The surface of the XisI protein covered by this antibody Fv combines parts of helices and strands with the loops between them, and presents both polar and hydrophobic side chains. Every structure and binding effect described here was predicted by computation, not measured.

Target: MDKITQYQQIILALLQEYAAIKKTLTPGITSQLLIDRENHHYQLLSIGWHNNRFTYTIAFHFDIIDGKIWIQQNNTDALIADELVEKGVSREDIVLGFVPEKAREYSGYGMG

Starting binder: VH: QITLKESGPTLVKPTQTLTLTCTFSGFSLGYNEVEVSWIRQPPGKALEWLASILNPEFTTYNPSLKSRLTVTKDTSKNQVVLTMTNMDPVDTATYYCAREDNDTFDYWGQGTLVTVSS VL: DIQMTQSPSSLSTSVGDRVTITCRASQDISNKLAWYQQKPGKAPKLLIYDASSLQSGVASRFSGSGSGTDFTFTISSLQPEDVATYFCQQYYSVLSTFGQGTKLEIK

Co-folded model of the target and the binder:
């Protein structure tokens, strides 16, 4: 199995785990997986009404770019990059996309 | 009106662990939108940057103190927490939390003086 | 680490005087320098960023100039409320560092 296919499978499994957890937490809020397999864009978002408040929040956004997993959004308290490493992704293949380039060397992950 | 307030002990004995909390009022902290820093000032000395946090996955530390520092963010409480281990009398300082915007500090807490002595 | 050296360490002048404070960086930091005012018992207040840009709500008598390693902060006409310690900060590096400060007093 090539690296990109392996990374895609890891991302999808991880997002499905979090989608299942979110279904059990808040009534009225649903999780949506938005997946573009061809161009390697993967999102999990929360949407809906609870206690007279509307939620529309992207919990995770991953891209695969040049063989690396870019974390473009993490709107949670989860250490999602470490979870990717535990599932077999090399640290140098993970990029914190929301971190400015000058600061990425301090992240402990790849530079892009 | 945006305000920051430091809270925690004002007197700590050598070797103990210091825990300080920064509480924000007037806006929501968020995970990827607001970077918060801890900065200290020993009496009569220059400011020293300690750590910054954007979210749990991006926390930076002053290299000279990295082994002693932990910073966490709890957006549900609108708080950032600094933990500093193995305190020593040289760590006596006023401790500030500050909001970082474009690498400068535009909002500061009032500061809390922490004295480390026997 | 990028060291910031301020001069003078203290300064005593009269109301209405022009005040000049300098900051020197141990290496080229482009224009990534800020100036702060700190009154006794208070937190610092940001005055100038990117060497010469005035922060919103700051009086126009405050100004900054310089690039590279040598930077200047100026108060065109000292006012009584300007008694404070003034610090520079470099943010060219992620490891941000500060000058030792210049204590400004009125004769």

Binder residues carry the prefix H: (heavy) or L: (light), and unprefixed residues belong to the target. Numbering is sequential along each chain.

## Trial 1

H:Y31E/H:N32G put an acid and a glycine into CDR-H1. The parent, meaning the best design so far, was the starting binder, which had no reliable pose from which to read contacts. The variant ranked lower. Its placement was also uncertain, so contacts could not explain the decline.

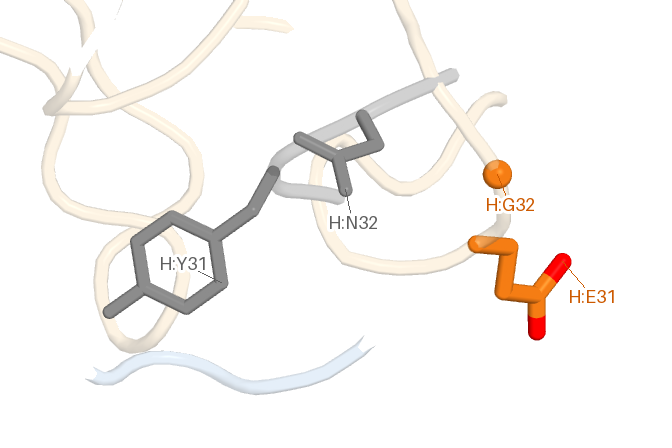
H:Y31E/H:N32G, with the old binder laid onto the new pose, old side chains gray and new ones orange; target residues, blue in other close-ups, are too distant to appear. Throughout, dashed lines are the polar contacts of just the one model drawn; some don't hold up in repeat predictions, and the text doesn't count them.

## Trial 2

H:T59I/L:L95P removed a hydroxyl from CDR-H2 and put proline into CDR-L3, at positions with no established partners. The predicted effect was negative, and no dependable pose emerged.

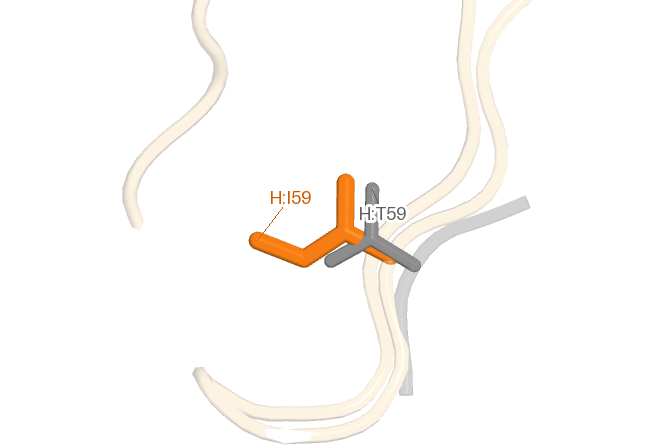
H:T59I, with no target residue near enough to draw.

## Trial 3

H:E57F/H:D103Q replaced two acids of unknown contacts, one in CDR-H2 with an aromatic ring and one in CDR-H3 with an amide. The variant was predicted to bind worse, and its orientation remained unresolved.

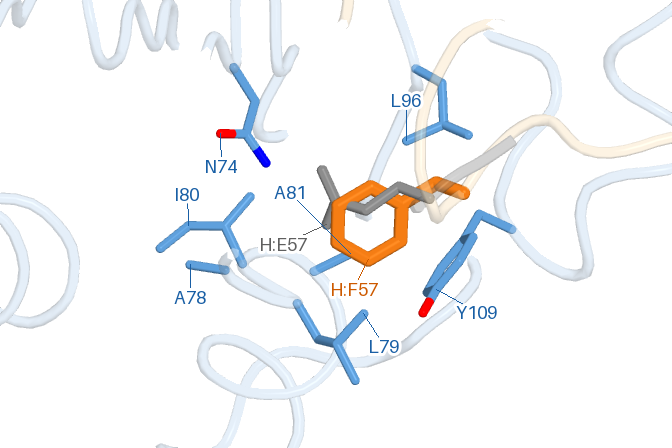
H:E57F with Asn74, Leu79, Ile80 and Ala81.

## Trial 4

H:Y31I/H:F58L exchanged aromatic rings in CDR-H1 and CDR-H2, neither with known partners, for branched aliphatic side chains. It ranked below the parent, without a trustworthy structure to suggest why.

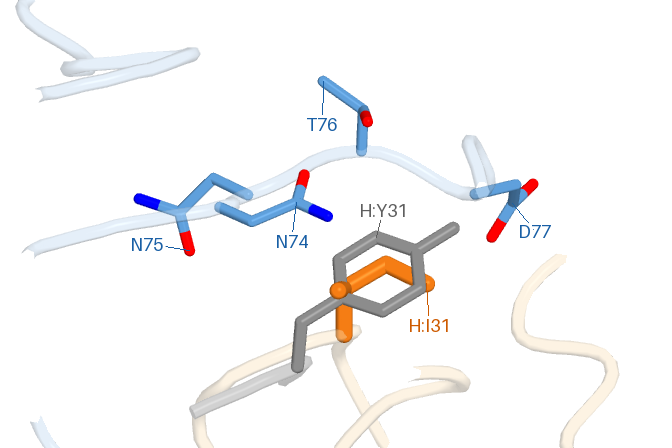
H:Y31I with Asn74, Asn75, Thr76 and Asp77.

## Trial 5

H:Y31H/H:T60S shrank two side chains whose contacts were undefined, retaining a ring at the first and a hydroxyl at the second. Predicted binding was worse, and the pose stayed uncertain.

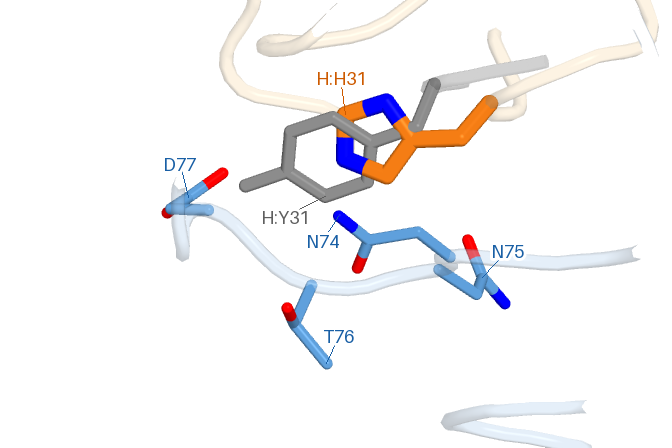
H:Y31H with the target segment from Asn74 to Asp77.

## Trial 6

H:E57P/H:F58S removed a neighbouring charge and ring, still without assigned partners, from CDR-H2. The predicted effect was negative. Proline restricts a loop's backbone, but no reliable pose showed whether that mattered.

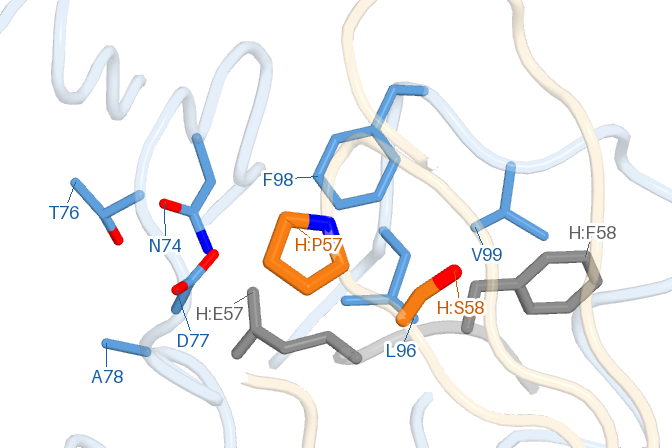
H:E57P/H:F58S with Asn74, Asp77, Leu96, Phe98 and Val99.

## Trial 7

H:Y31H/H:E57N paired histidine in CDR-H1 with a short, neutral amide in CDR-H2, again with no earlier contacts to consult. The variant ranked lower and could not be placed with confidence.

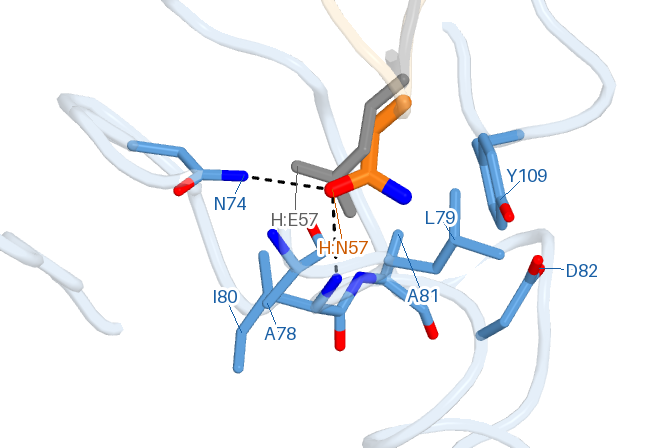
H:E57N with Asn74, Leu79, Ile80, Ala81 and Asp82.

## Trial 8

H:N32L/H:E57D made a polar position hydrophobic and shortened an acid by one methylene; neither old residue had defined contacts. The variant was predicted to bind worse, with no settled pose to explain it. The starting binder remained the parent.

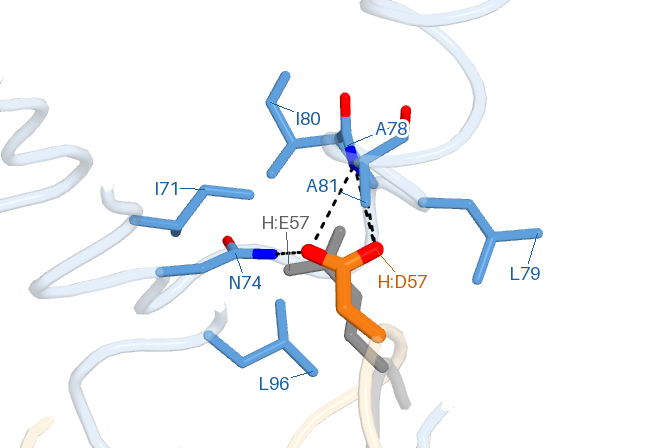
H:E57D with Ile71, Asn74, Leu79, Ile80 and Ala81.

## Trial 9

H:Y31N/H:P56N introduced asparagines into CDR-H1 and CDR-H2 in place of residues with unknown partners. The variant ranked higher and became the parent.

A defined interface now appeared. H:Asn31 lay against Asn75 and hydrogen-bonded to Asp77 and the Thr76 backbone, while H:Asn56 bonded to the Asp77 backbone. Small amides, able both to donate and to accept hydrogen bonds, probably suited this polar loop, though their separate contributions were not established.

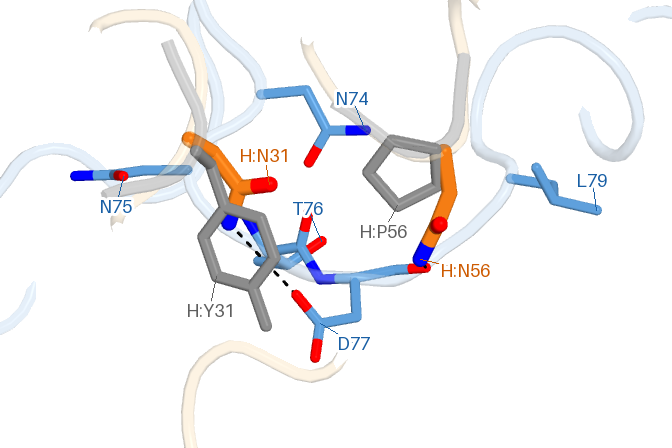
H:Y31N/H:P56N with Asn75, Thr76 and Asp77.

## Trial 10

H:E57R/H:T60V reversed a charge and replaced a hydroxyl with a methyl. H:Glu57 had rested against Leu79, Ile80 and Ala81, hydrogen-bonding to the backbone of the latter two, and H:Thr60 had touched Tyr106.

The variant ranked far lower and lost its defined pose. Ile80 and Ala81 begin a helix, where free backbone NH groups commonly welcome a carboxylate. Arginine would be a poor partner for them, making it the likelier cause, although it was not tested alone.

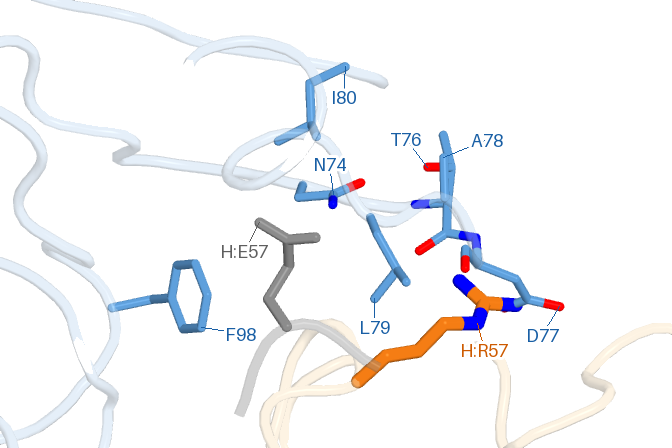
H:E57R, laid onto the earlier design's pose, with Asn74, Asp77, Leu79 and Ile80.

## Trial 11

H:G30L/H:N56P enlarged a glycine that had no steady contact and restored proline where H:Asn56 had bonded to the Asp77 backbone. The predicted effect was negative.

H:Leu30 only grazed Asn75, and H:Pro56 met Asp77 without the hydrogen bond. The bond from H:Asn31 to Asp77 and the contact between H:Thr60 and Tyr106 also disappeared. Proline cannot donate a hydrogen bond, which may have loosened the fit around Asp77.

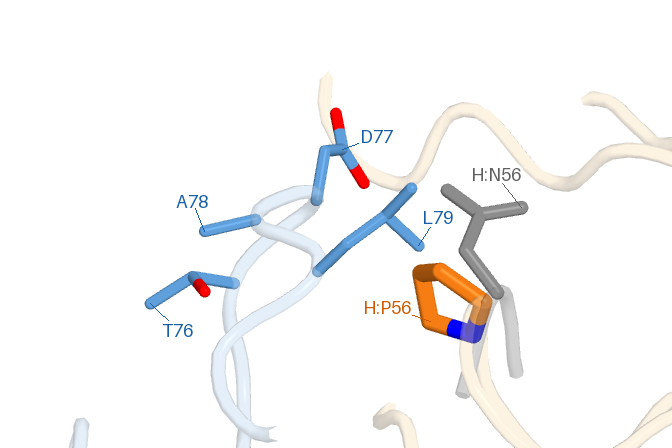
H:N56P with Thr76, Asp77, Ala78 and Leu79.

## Trial 12

H:N32I/L:S93W replaced two small polar residues with hydrophobic ones. H:Asn32 had hydrogen-bonded to Gln73 and the Asn74 backbone while leaning on Phe98; L:Ser93 had just brushed Tyr106.

The variant was predicted to bind far worse and could no longer be placed reliably. Isoleucine's inability to reproduce the amide's bonds, crowding by tryptophan, or both could have been responsible.

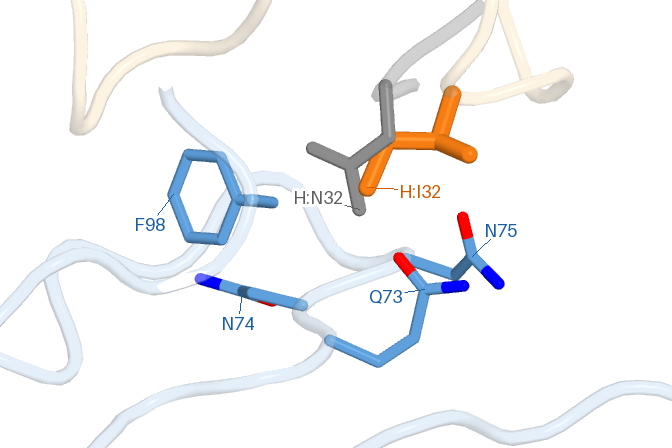
H:N32I with Gln73, Asn74, Asn75 and Phe98.

## Trial 13

H:F58Y/H:T60N made CDR-H2 more polar. H:Phe58 had nestled among Leu96, Val99, Ala103, Tyr106 and Ser107, with H:Thr60 against Tyr106.

The predicted effect was strongly negative, and no dependable pose survived. Burying an extra hydroxyl or an amide on this largely hydrophobic patch plausibly cost hydrogen bonds to water without replacing them.

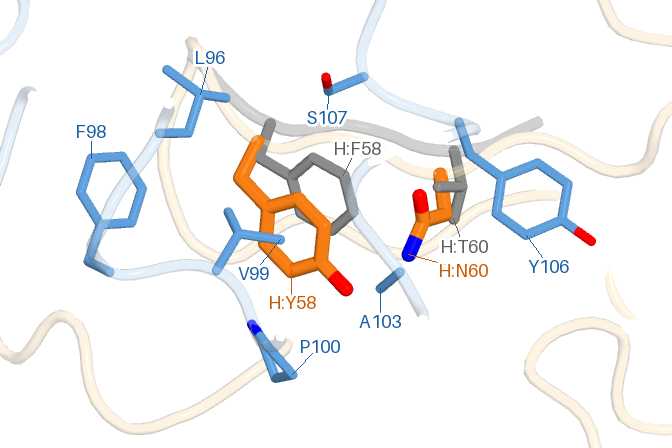
H:F58Y/H:T60N with Leu96, Val99, Ala103, Tyr106 and Ser107.

## Trial 14

H:L54Y/H:T60I changed a leucine that contacted Phe98 and the threonine that contacted Tyr106. The variant was predicted to bind better, and both mutations were carried forward.

H:Tyr54 and H:Ile60 kept those respective partners, and L:Val94 gained a contact with Lys102. The larger side chains may have covered the two target rings more fully, but neither could be credited alone.

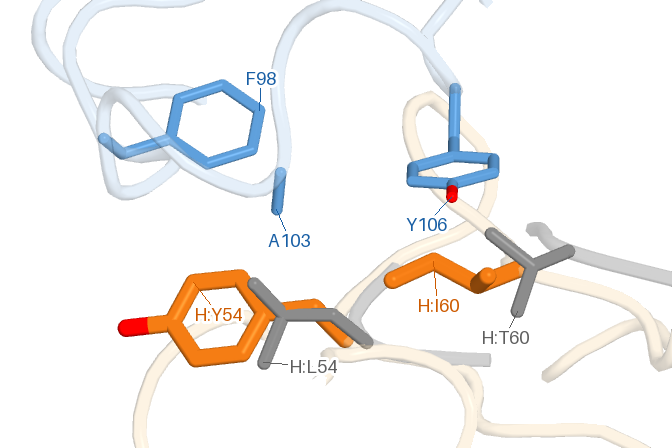
H:L54Y/H:T60I with Phe98, Ala103 and Tyr106.

## Trial 15

H:E33N/H:F58L replaced a CDR-H1 acid that lacked a steady partner and the phenylalanine seated in the hydrophobic patch. The variant ranked higher and became the parent.

H:Asn33 touched Phe98 and hydrogen-bonded to Gln73, while H:Asn32 lost its own bond to that residue. H:Leu58 retained Val99, Tyr106 and Ser107, but not Leu96 or Ala103. The new amide contacts may have supplied the gain while leucine preserved enough nonpolar packing. H:F58L had also appeared in the lower-ranked variant of trial 4, so its own effect remained unclear.

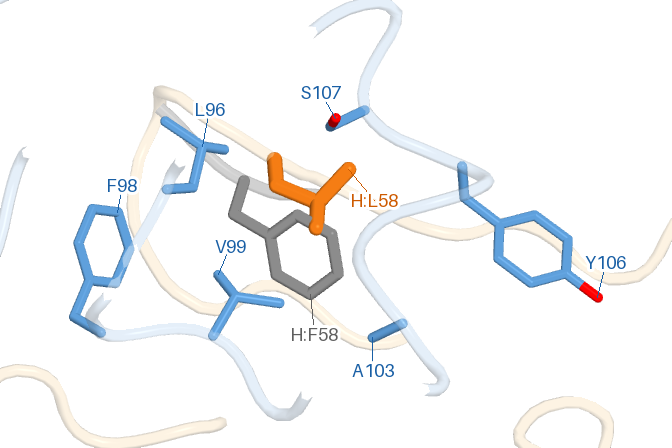
H:F58L with Leu96, Val99, Ala103, Tyr106 and Ser107.

## Trial 16

H:G30K/H:N31R added two positive charges to CDR-H1. In this parent, both old residues only skimmed Thr57 and Asn75. The variant ranked about the same, and the parent was retained.

Both new residues kept those faint contacts, and H:Arg31 also brushed Phe54 and Thr55. The long side chains probably stayed mostly in solvent at the rim of the interface.

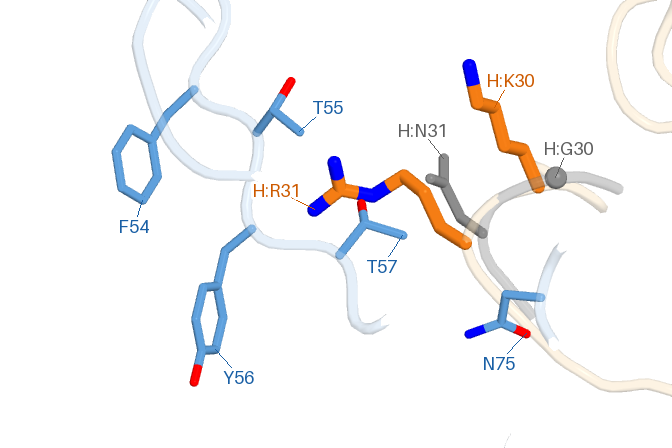
H:G30K/H:N31R with Phe54, Thr55, Thr57 and Asn75.

## Trial 17

H:E35F/H:E100L replaced acids in CDR-H1 and CDR-H3, neither in steady contact with the target, with hydrophobic residues. The predicted effect was positive, and both mutations were kept.

H:Phe35 settled against Phe98 and Pro100, whereas H:Leu100 found no lasting partner. H:Asn55 lost a hydrogen bond to the Asn74 backbone, and H:Glu57 lost a contact with Phe98. The new ring packing probably outweighed these losses, although an indirect contribution from H:Leu100 could not be excluded.

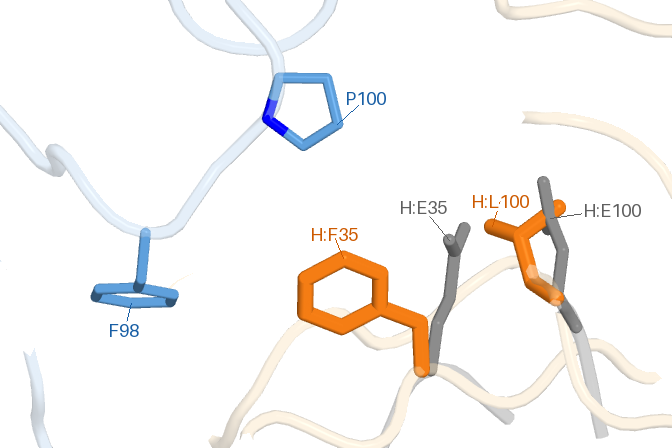
H:E35F/H:E100L with Phe98 and Pro100.

## The final design

The best design came from trial 17 and ranked far higher than the start, with a confidently predicted interface. It carried H:Y31N/H:E33N/H:E35F/H:L54Y/H:P56N/H:F58L/H:T60I/H:E100L and an unchanged light chain.

Final binder: VH: QITLKESGPTLVKPTQTLTLTCTFSGFSLGNNNVFVSWIRQPPGKALEWLASIYNNELTIYNPSLKSRLTVTKDTSKNQVVLTMTNMDPVDTATYYCARLDNDTFDYWGQGTLVTVSS VL: DIQMTQSPSSLSTSVGDRVTITCRASQDISNKLAWYQQKPGKAPKLLIYDASSLQSGVASRFSGSGSGTDFTFTISSLQPEDVATYFCQQYYSVLSTFGQGTKLEIK

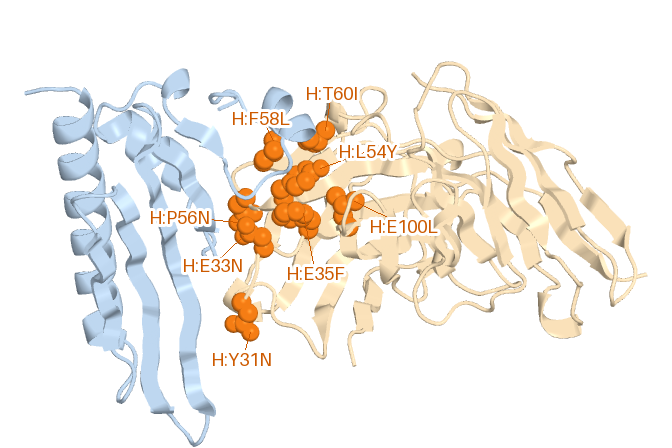
The final complex, with the target pale blue, the binder pale orange and side chains that differ from the start as orange spheres.

## What the target favoured

The predictions favoured nonpolar and aromatic side chains over the patch from Leu96 to Ser107. In the final model, H:Phe35 covered Phe98 and Pro100, and H:Tyr54 now lay on Val99, Pro100 and Ala103. H:Leu58 also reached Leu96 and Ala103, and joined H:Ile60, L:Val94 and L:Leu95 around Tyr106.

Beside this patch they favoured well-placed polar groups: the amide of H:Asn33 for Gln73, H:Asn56 and the framework residue H:Thr75 for Asp77, and H:Glu57 for Asn74 and the backbone of Ile80 and Ala81. Lys102 formed a salt bridge with H:Asp103 and a hydrogen bond with the L:Tyr91 backbone.

Because mutations came in pairs, the warnings were tentative. Every variant that replaced H:Glu57 ranked lower, even with aspartate. The predictions also disfavoured pairs that restored H:Pro56, added polarity at H:58 and H:60, or removed the amide of H:Asn32. Positive charge at H:30 and H:31 brought no predicted benefit.